Designing a minibinder for the quinol monooxygenase YgiN

The surface we are concerned with lay on YgiN, a quinol monooxygenase from Actinomycetes. It took in a helical stretch near the end of the chain, the strand that followed, and a neighbouring loop, mixing hydrophobic side chains with several arginines. Against it sat a helical minibinder of 93 residues. All the structures here were generated by a model, and every effect on binding was predicted from them, never measured.

The target sequence was: MNDTSGRHYLVLAEYLPEEGRTAEVLALLGELAEASRAEPGNLGYRFHRDAERPDRILIVEHYTDAAAFQAHRDSEHFRRIGAGRILPLLAERTVTAYEGPV

The starting binder was: MKITFRELLDKIVERFLKELLEGMKKDNPKEAIEAVRKELKEEAESEKEKFEDNYWFIAEAIEYHFEEIVEKIKNTDNPDEALKIIKKIFRLQ

The two are predicted to dock like this:
Amino acid sequence: MNDTSGRHYLVLAEYLPEEGRTAEVLALLGELAEASRAEPGNLGYRFHRDAERPDRILIVEHYTDAAAFQAHRDSEHFRRIGAGRILPLLAERTVTAYEGPV
Amino acid sequence: MKITFRELLDKIVERFLKELLEGMKKDNPKEAIEAVRKELKEEAESEKEKFEDNYWFIAEAIEYHFEEIVEKIKNTDNPDEALKIIKKIFRLQ
């Protein structure tokens, strides 16, 4: 039986693009999500616009463990797309991770 | 009391630029600017494990653009011109 407790590393990232840059950030997040889903330790990668503040983006990521999240941060696609291309377009960024079986 | 993401980006970029320009004036500029690059990378690694990891994220962006930055400013020692070049890359005011 696959144990869902192995899907216990949740990452919530909030991005606020600079004014006028939300569509560009969403397009880049599409590229990043596709590459991230191919990672061995990624269990899901989704991003959402806030219904009340539509330029705020919530990114929901699931990894098998902290080491898998670290591998994501070390990946070529994160460094190129996330750090290299998305970062200059952001006004605000927060990332929170949660560990545990739930 | 709390620094914003854009304020942190601006602060790190300015510090990096100051160190880079100083390194470019050394007797062995290639070695000196690589030392700046190495120090940024080491500092970023020390900040990497926390959920509020914006320092690391900014350092990774600088690393990604490092060679572009050096190439674009290699012939200027005017700090104001160099700052405009770097700010354009990071979309800073």
């Amino acid at each position: 039986m696959n144990d869902t407790s192995g899907r216990h590393y949740l990452v919530l990232a909030e991005y606020l693009p600079e004014e006028g840059r939300t569509a560009e950030v969403l397009a880049l997040l599409g590229e990043l999500a596709e590459a991230s889903r191919a990672e061995p330790g990624n269990l899901g990668y989704r991003f959402h616009r806030d219904a009340e503040r539509p330029d705020r983006i919530l990114i929901v990521e699931h990894y098998t463990d902290a080491a898998a999240f670290q591998a994501h941060r070390d990946s070529e696609h994160f460094r190129r797309i996330g750090a290299g291309r998305i970062l200059p377009l952001l006004a605000e960024r927060t990332v929170t991770a949660y560990e545990g079986p739930v | 009391m709390k620094i914003t993401f854009r304020e942190l980006l601006d602060k790190i970029v300015e510090r990096f630029l100051k160190e880079l320009l100083e390194g470019m004036k050394k007797d062995n500029p290639k070695e000196a600017i690589e030392a700046v690059r190495k120090e940024l990378k080491e500092e970023a690694e020390s900040e990497k494990e926390k959920f509020e990891d914006n320092y690391w994220f900014i350092a990774e962006a600088i690393e990604y653009h490092f060679e572009e930055i050096v190439e674009k400013i290699k012939n200027t020692d005017n700090p104001d011109e160099a700052l405009k070049i770097i700010k354009k890359i990071f979309r800073l005011q």

Each trial made a few substitutions in the baseline, meaning the best design up to that point. Position numbers refer to the binder, and the residues that those positions contact belong to the target.

Trial 1 changed R to H at position 6, I to L at position 58 and E to P at position 60. The modelled interface deteriorated sharply, and the binder could not be placed reliably. Binder R6, in the first helix, had hydrogen-bonded to the backbone of target P88 and L90. In the third helix, I58 had touched target L87 and E60 had paired with R79. Histidine has less reach than arginine and proline disrupts helices, so either might have contributed.

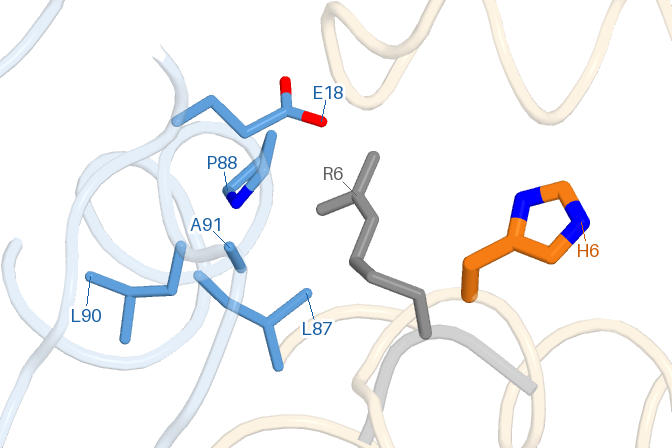
R to H at position 6, laid onto the earlier pose near target E18, P88 and L90, with the old side chain gray, the new orange and the target blue. Only one of the repeated predictions is pictured each time, with dashes for its possible hydrogen bonds; the text goes by what most predictions agree on, which may be fewer bonds.

In trial 2 we had R to L at position 6, D to T at position 53 and R to M at position 91. Again the modelled interface deteriorated badly, with no trustworthy placement. Binder D53 had formed salt bridges with target R73 and R93, while R91, in a loop, had rested against R21, P88 and L89. Removing these charged groups together plausibly cost too much polar anchoring.

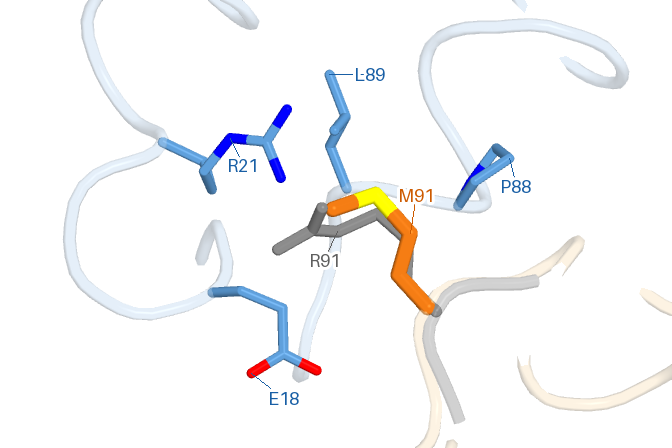
R to M at position 91, with target R21, P88 and L89.

With R to K at position 6 and N to D at position 54, trial 3 saw the modelled interface deteriorate. The lysine formed a salt bridge with target E18 but lost the hydrogen bond to P88. The aspartate paired with target R93, giving up the asparagine's bond to that residue's backbone. The new charge pairs apparently did not make up for what was lost.

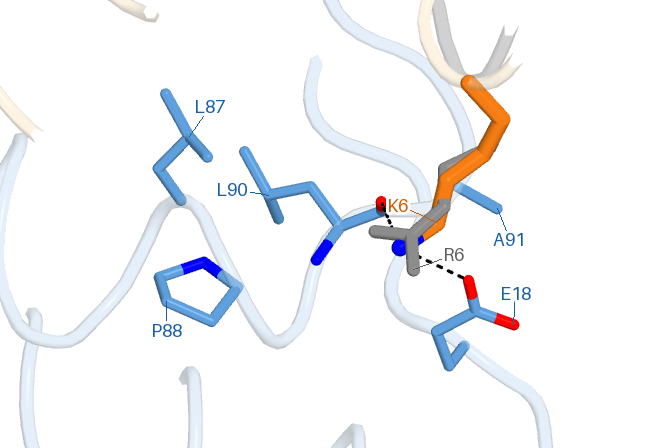
R to K at position 6, beside target E18, P88 and L90.

Trial 4 combined F to S at position 5, I to T at position 58 and Y to T at position 64. The modelled interface deteriorated severely, leaving the binder's location uncertain. Binder F5 had lain across target L87 and L90 through R93, and Y64 against R80 and G84. Small polar side chains probably could not replace so much hydrophobic surface.

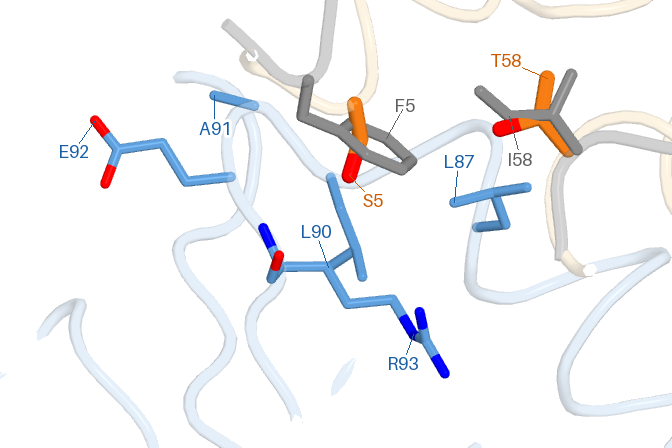
F to S at position 5 and I to T at position 58, near target L87, L90 and R93.

Trial 5 brought R to K at position 6, K to L at position 11 and K to R at position 48, and the modelled interface held roughly level. Binder K6 traded the backbone hydrogen bonds for a salt bridge with target E18, and position 11 stayed off the interface. In the second helix, R48 kept the pairing with target D74 and added hydrogen bonds to Q70 and R73, but approached the positive charges of R73 and R79. Gains and losses may have cancelled, and the baseline stayed.

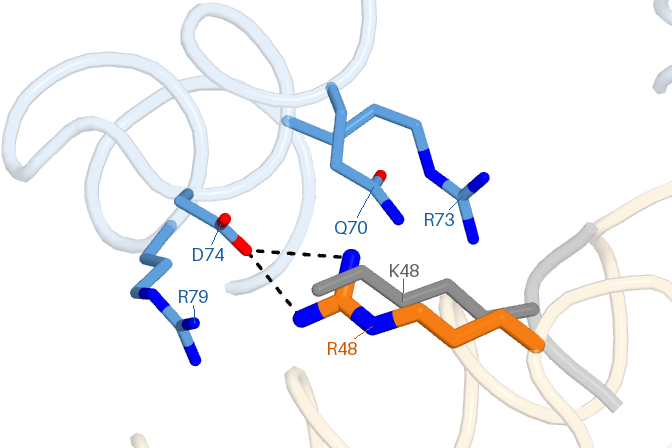
K to R at position 48, among target Q70, R73, D74 and R79.

The substitutions in trial 6 were K to W at position 48 and Y to W at position 64. The modelled interface deteriorated. Binder W64 extended its contact to target R79, but W48 kept only R73, losing Q70 and the salt bridge with D74. Extra aromatic bulk seemed a poor exchange here.

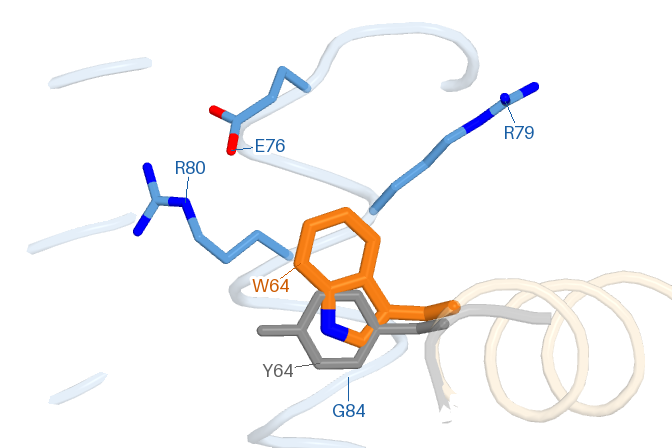
Y to W at position 64, with target R79, R80 and G84.

For trial 7, take F to Y at position 5 and R to Q at position 91. The modelled interface deteriorated greatly. The tyrosine hydrogen-bonded to the backbone of target L87 in place of packing against it, and the glutamine bonded to R21 but let go of L89. Binder R6 also lost its bond to target P88, suggesting a disturbance that spread beyond the substituted residues.

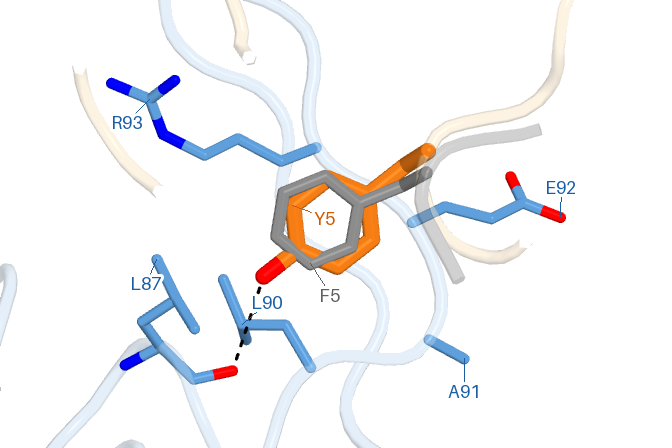
F to Y at position 5, against target L87, L90 and R93.

Trial 8 tried L to I at position 9 and R to K at position 91, and the modelled interface deteriorated. The isoleucine still touched target L87. The lysine retained P88 and L89 but no longer packed against R21, whose like charge remained nearby. These modest differences did not clearly explain the decline.

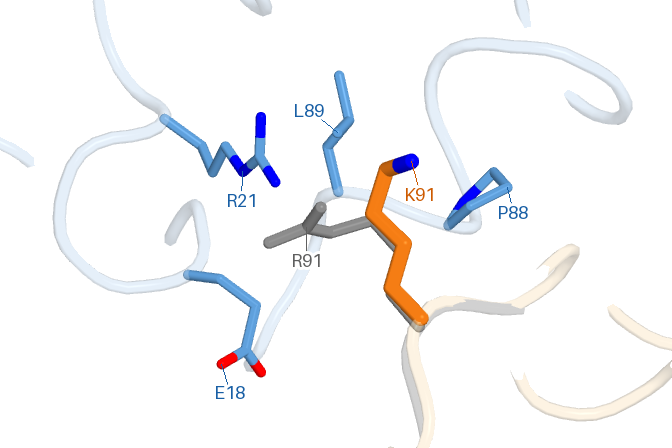
R to K at position 91, near target R21, P88 and L89.

In trial 9 came F to A at position 57 and A to V at position 61. The modelled interface improved. The phenylalanine had touched target F78, G82, A83, L87 and R93, whereas alanine kept only R93. One helical turn along, valine held A83 and L87 and also reached P88. Binder F5 and R6 gained backbone-to-backbone hydrogen bonds with target A91, although L9 loosened from L87 and K48 lost its salt bridge.

Why might losing a large hydrophobic residue be compatible with a gain? Perhaps shifting bulk along the helix let the binder settle against the target's strand, though neither substitution was tested alone. Both were carried into the new baseline.

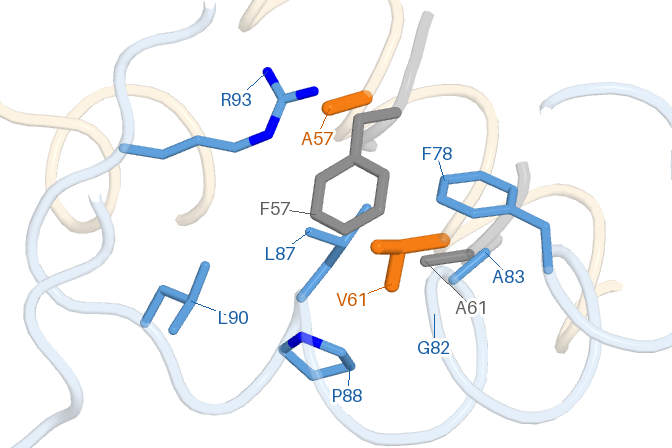
F to A at position 57 and A to V at position 61, with target F78, A83, L87, P88 and R93.

Trial 10 made F to V at position 51 and E to Q at position 60, leaving the modelled interface essentially unchanged. Both positions were by then peripheral: the valine grazed target V95, and the glutamine only brushed A83. Binder K48 regained target D74 while A57 lost R93. Neither substitution was kept.

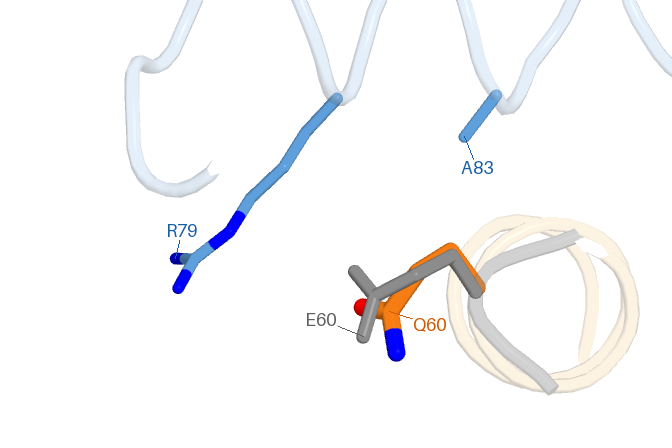
E to Q at position 60, beside target R79 and A83.

Under R to K at position 6, K to R at position 48 and F to V at position 51, the modelled interface deteriorated in trial 11. In this baseline, binder R6 both paired with target E18 and bonded to the backbone of P88 and L90. Lysine did neither, probably outweighing the new salt bridge from binder R48 to target D74.

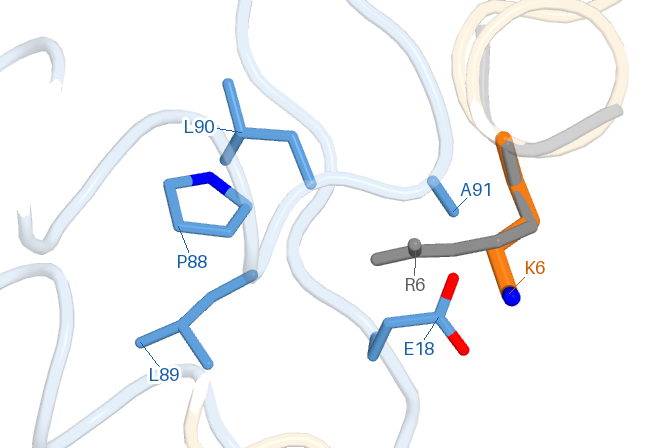
R to K at position 6, with target E18, P88 and L90.

Trial 12 joined R to K at position 6 with D to E at position 53 and E to I at position 60. The modelled interface deteriorated steeply. Binder E53 preserved the salt bridges to target R73 and R93, and I60 lay against R79 and A83. However, K6 lacked the bonds to target P88 and L90, and binder A57 and L92 lost their packing. Keeping the charges was evidently not enough.

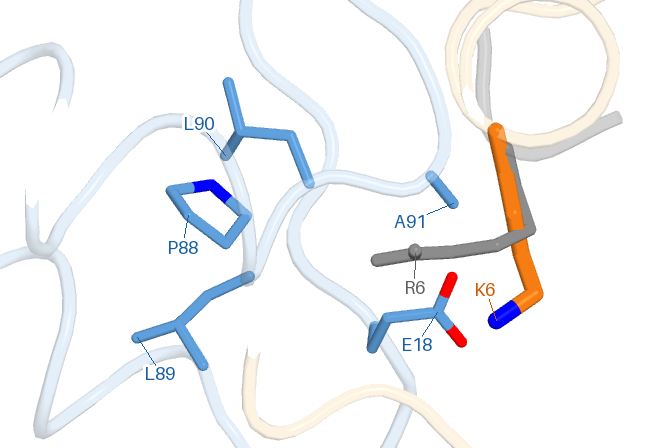
R to K at position 6, facing target E18, P88, L90 and A91.

Next, trial 13 used R to I at position 6, D to E at position 53 and E to R at position 60. The modelled interface deteriorated drastically, and no dependable arrangement emerged. Isoleucine could not supply arginine's side-chain hydrogen bonds, and a positive charge at position 60 might have repelled target R79.

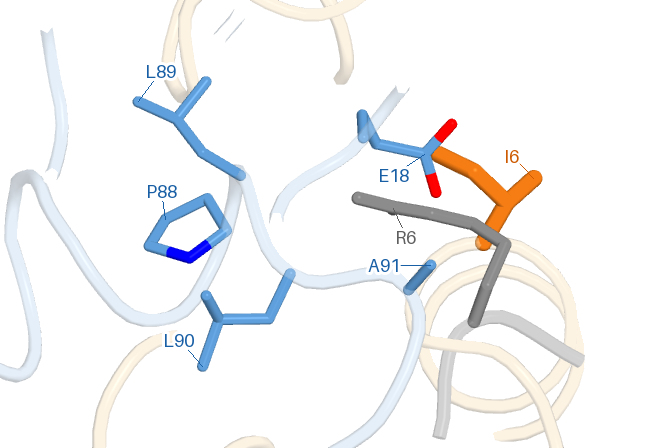
R to I at position 6, laid onto the earlier pose near target E18, P88 and L90.

Trial 14 paired R to K at position 6 with F to Y at position 16, and the modelled interface deteriorated heavily. Neither residue at position 16 made lasting contact with the target. The lysine merely touched target E18, without the salt bridge or the bonds to P88, L90 and A91. That pointed toward position 6, although the tyrosine could have affected the binder's own fold.

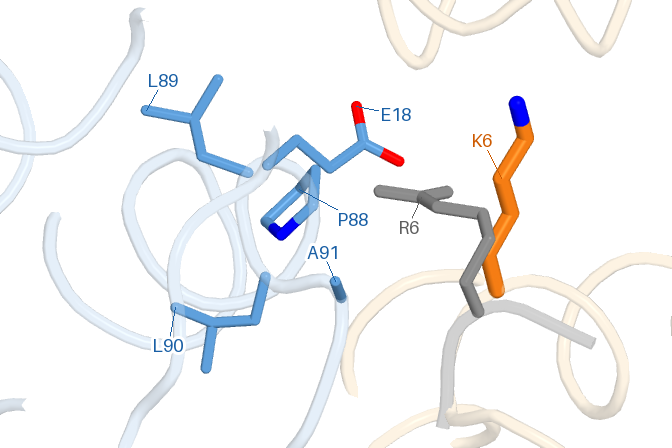
R to K at position 6, alongside target E18, P88, L90 and A91.

Trial 15 introduced L to F at position 9, V to L at position 61 and Y to D at position 64. The modelled interface deteriorated by a wide margin. Binder F9 met target P88, but L61 lost A83, and D64 exchanged the ring's contact with R79, R80 and G84 for a salt bridge to R79. Neighbouring binder H65 lost its hydrogen bond to target G84, so this end of the helix seemed less well seated.

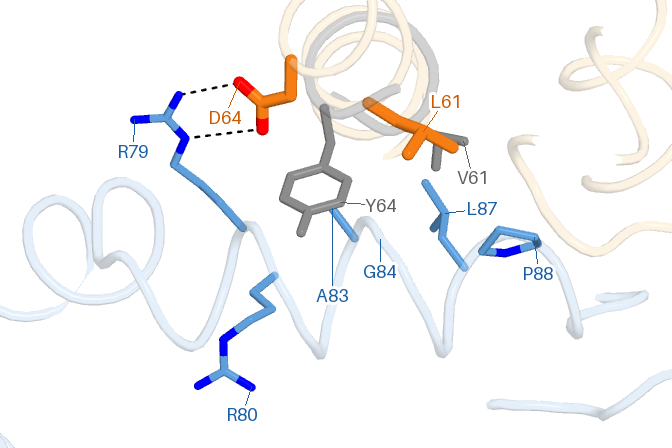
V to L at position 61 and Y to D at position 64, with target R79, R80, A83, G84 and L87.

After K to R at position 48 and H to Q at position 65, the modelled interface in trial 16 deteriorated sharply. The arginine sat near the like charge of target R73. The glutamine scarcely reached G84, where histidine had both packed and hydrogen-bonded to the backbone. Since R48 had appeared in a neutral trial earlier, the histidine's loss was the likelier cause, though it was not isolated.

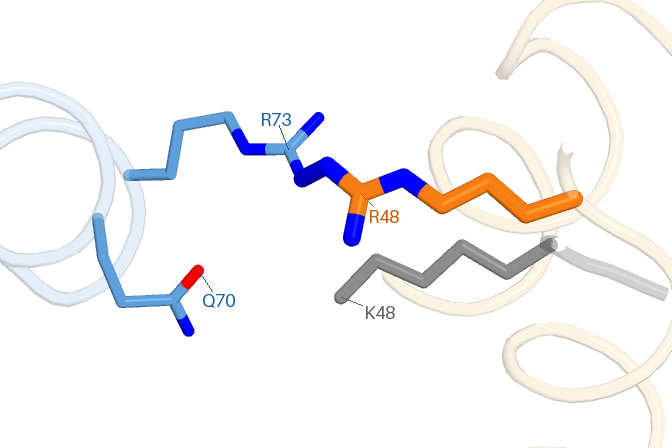
K to R at position 48, near target Q70 and R73.

Trial 17 tested N to D at position 54 and V to I at position 61. The modelled interface stayed much the same. Aspartate again replaced hydrogen bonds to target R93 with a salt bridge, and isoleucine kept L87 and P88 while losing A83. Binder F5 lost its backbone bond to target A91. The pair seemed tolerated but was not adopted.

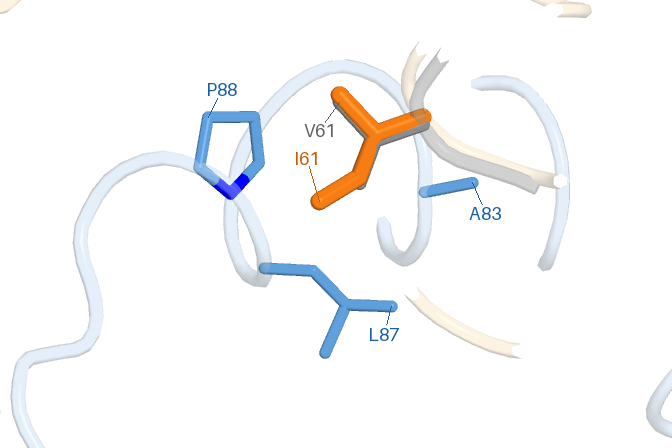
V to I at position 61, against target A83, L87 and P88.

In trial 18, with R to F at position 6 and D to Q at position 53, the modelled interface deteriorated severely and the binder found no convincing position. The substitutions removed the charged partners of target E18, R73 and R93, which probably weakened the anchoring of both the first and third helices.

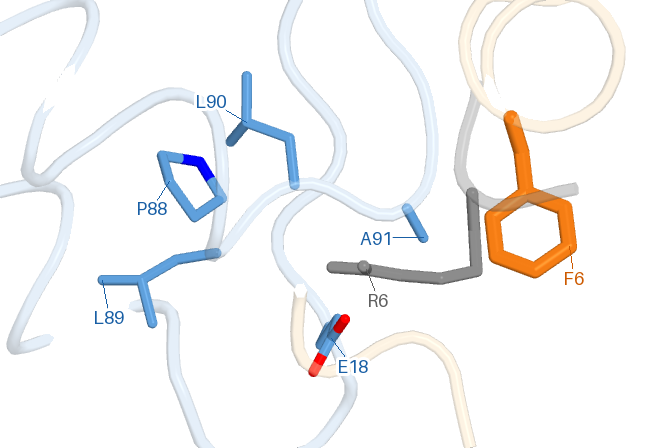
R to F at position 6, laid onto the earlier pose near target E18, P88 and L90.

Trial 19 made E to G at position 52, E to Q at position 60 and I to L at position 62. The modelled interface improved, and all three were kept. Positions 52 and 62 had no persistent target contact before or after, and Q60 only skimmed target A83. The contacts did not explain the gain; added loop flexibility from glycine or better packing inside the binder were possibilities.

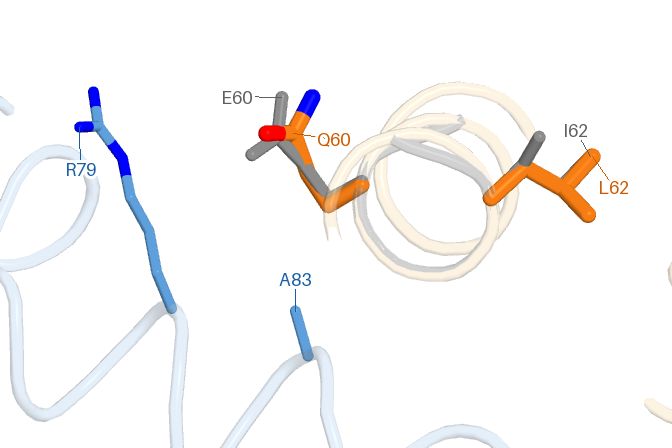
E to Q at position 60 and I to L at position 62, with target R79 and A83.

That design, combining the substitutions of trials 9 and 19, was the best overall. Its modelled interface was confidently placed and greatly improved over the start.

Its sequence was: MKITFRELLDKIVERFLKELLEGMKKDNPKEAIEAVRKELKEEAESEKEKFGDNYWAIAQVLEYHFEEIVEKIKNTDNPDEALKIIKKIFRLQ

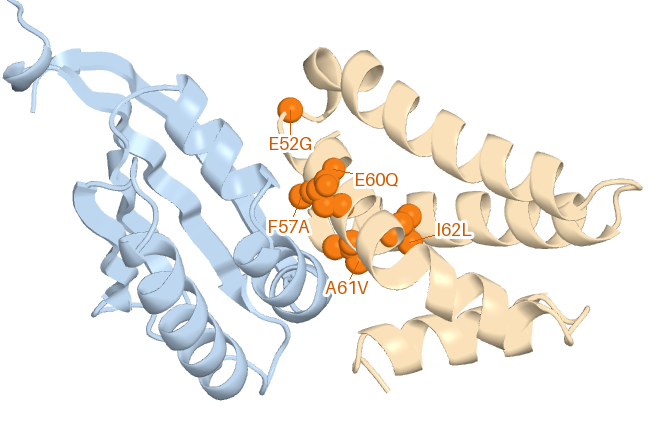
The final complex, with the target pale blue, the binder pale orange and side chains that differ from the start as orange spheres.

So what did this target want? In the binder's first helix, the predictions favored phenylalanine at position 5, covering target L87 and L90, and arginine at position 6, pairing with E18 while bonding to the backbone of P88 and L90. Both also made backbone bonds with target A91.

In the third helix, they favored a short acidic side chain at position 53 for target R73 and R93, a polar partner for R93 at 54, and a small residue at 57 together with a branched hydrophobic one at 61, over L87 and P88. Binder W56, never varied, lay against target R73 and F78. Tyrosine at 64 and histidine at 65 suited the helix around target G84, and binder F90, R91 and L92 closed the edge around R85, P88 and L89.

With the caution that substitutions always came in groups, the predictions argued against replacing binder R6, even with lysine, against polar substitutions at position 5, against proline in the third helix, and against giving up packing or backbone hydrogen bonds merely to add a salt bridge.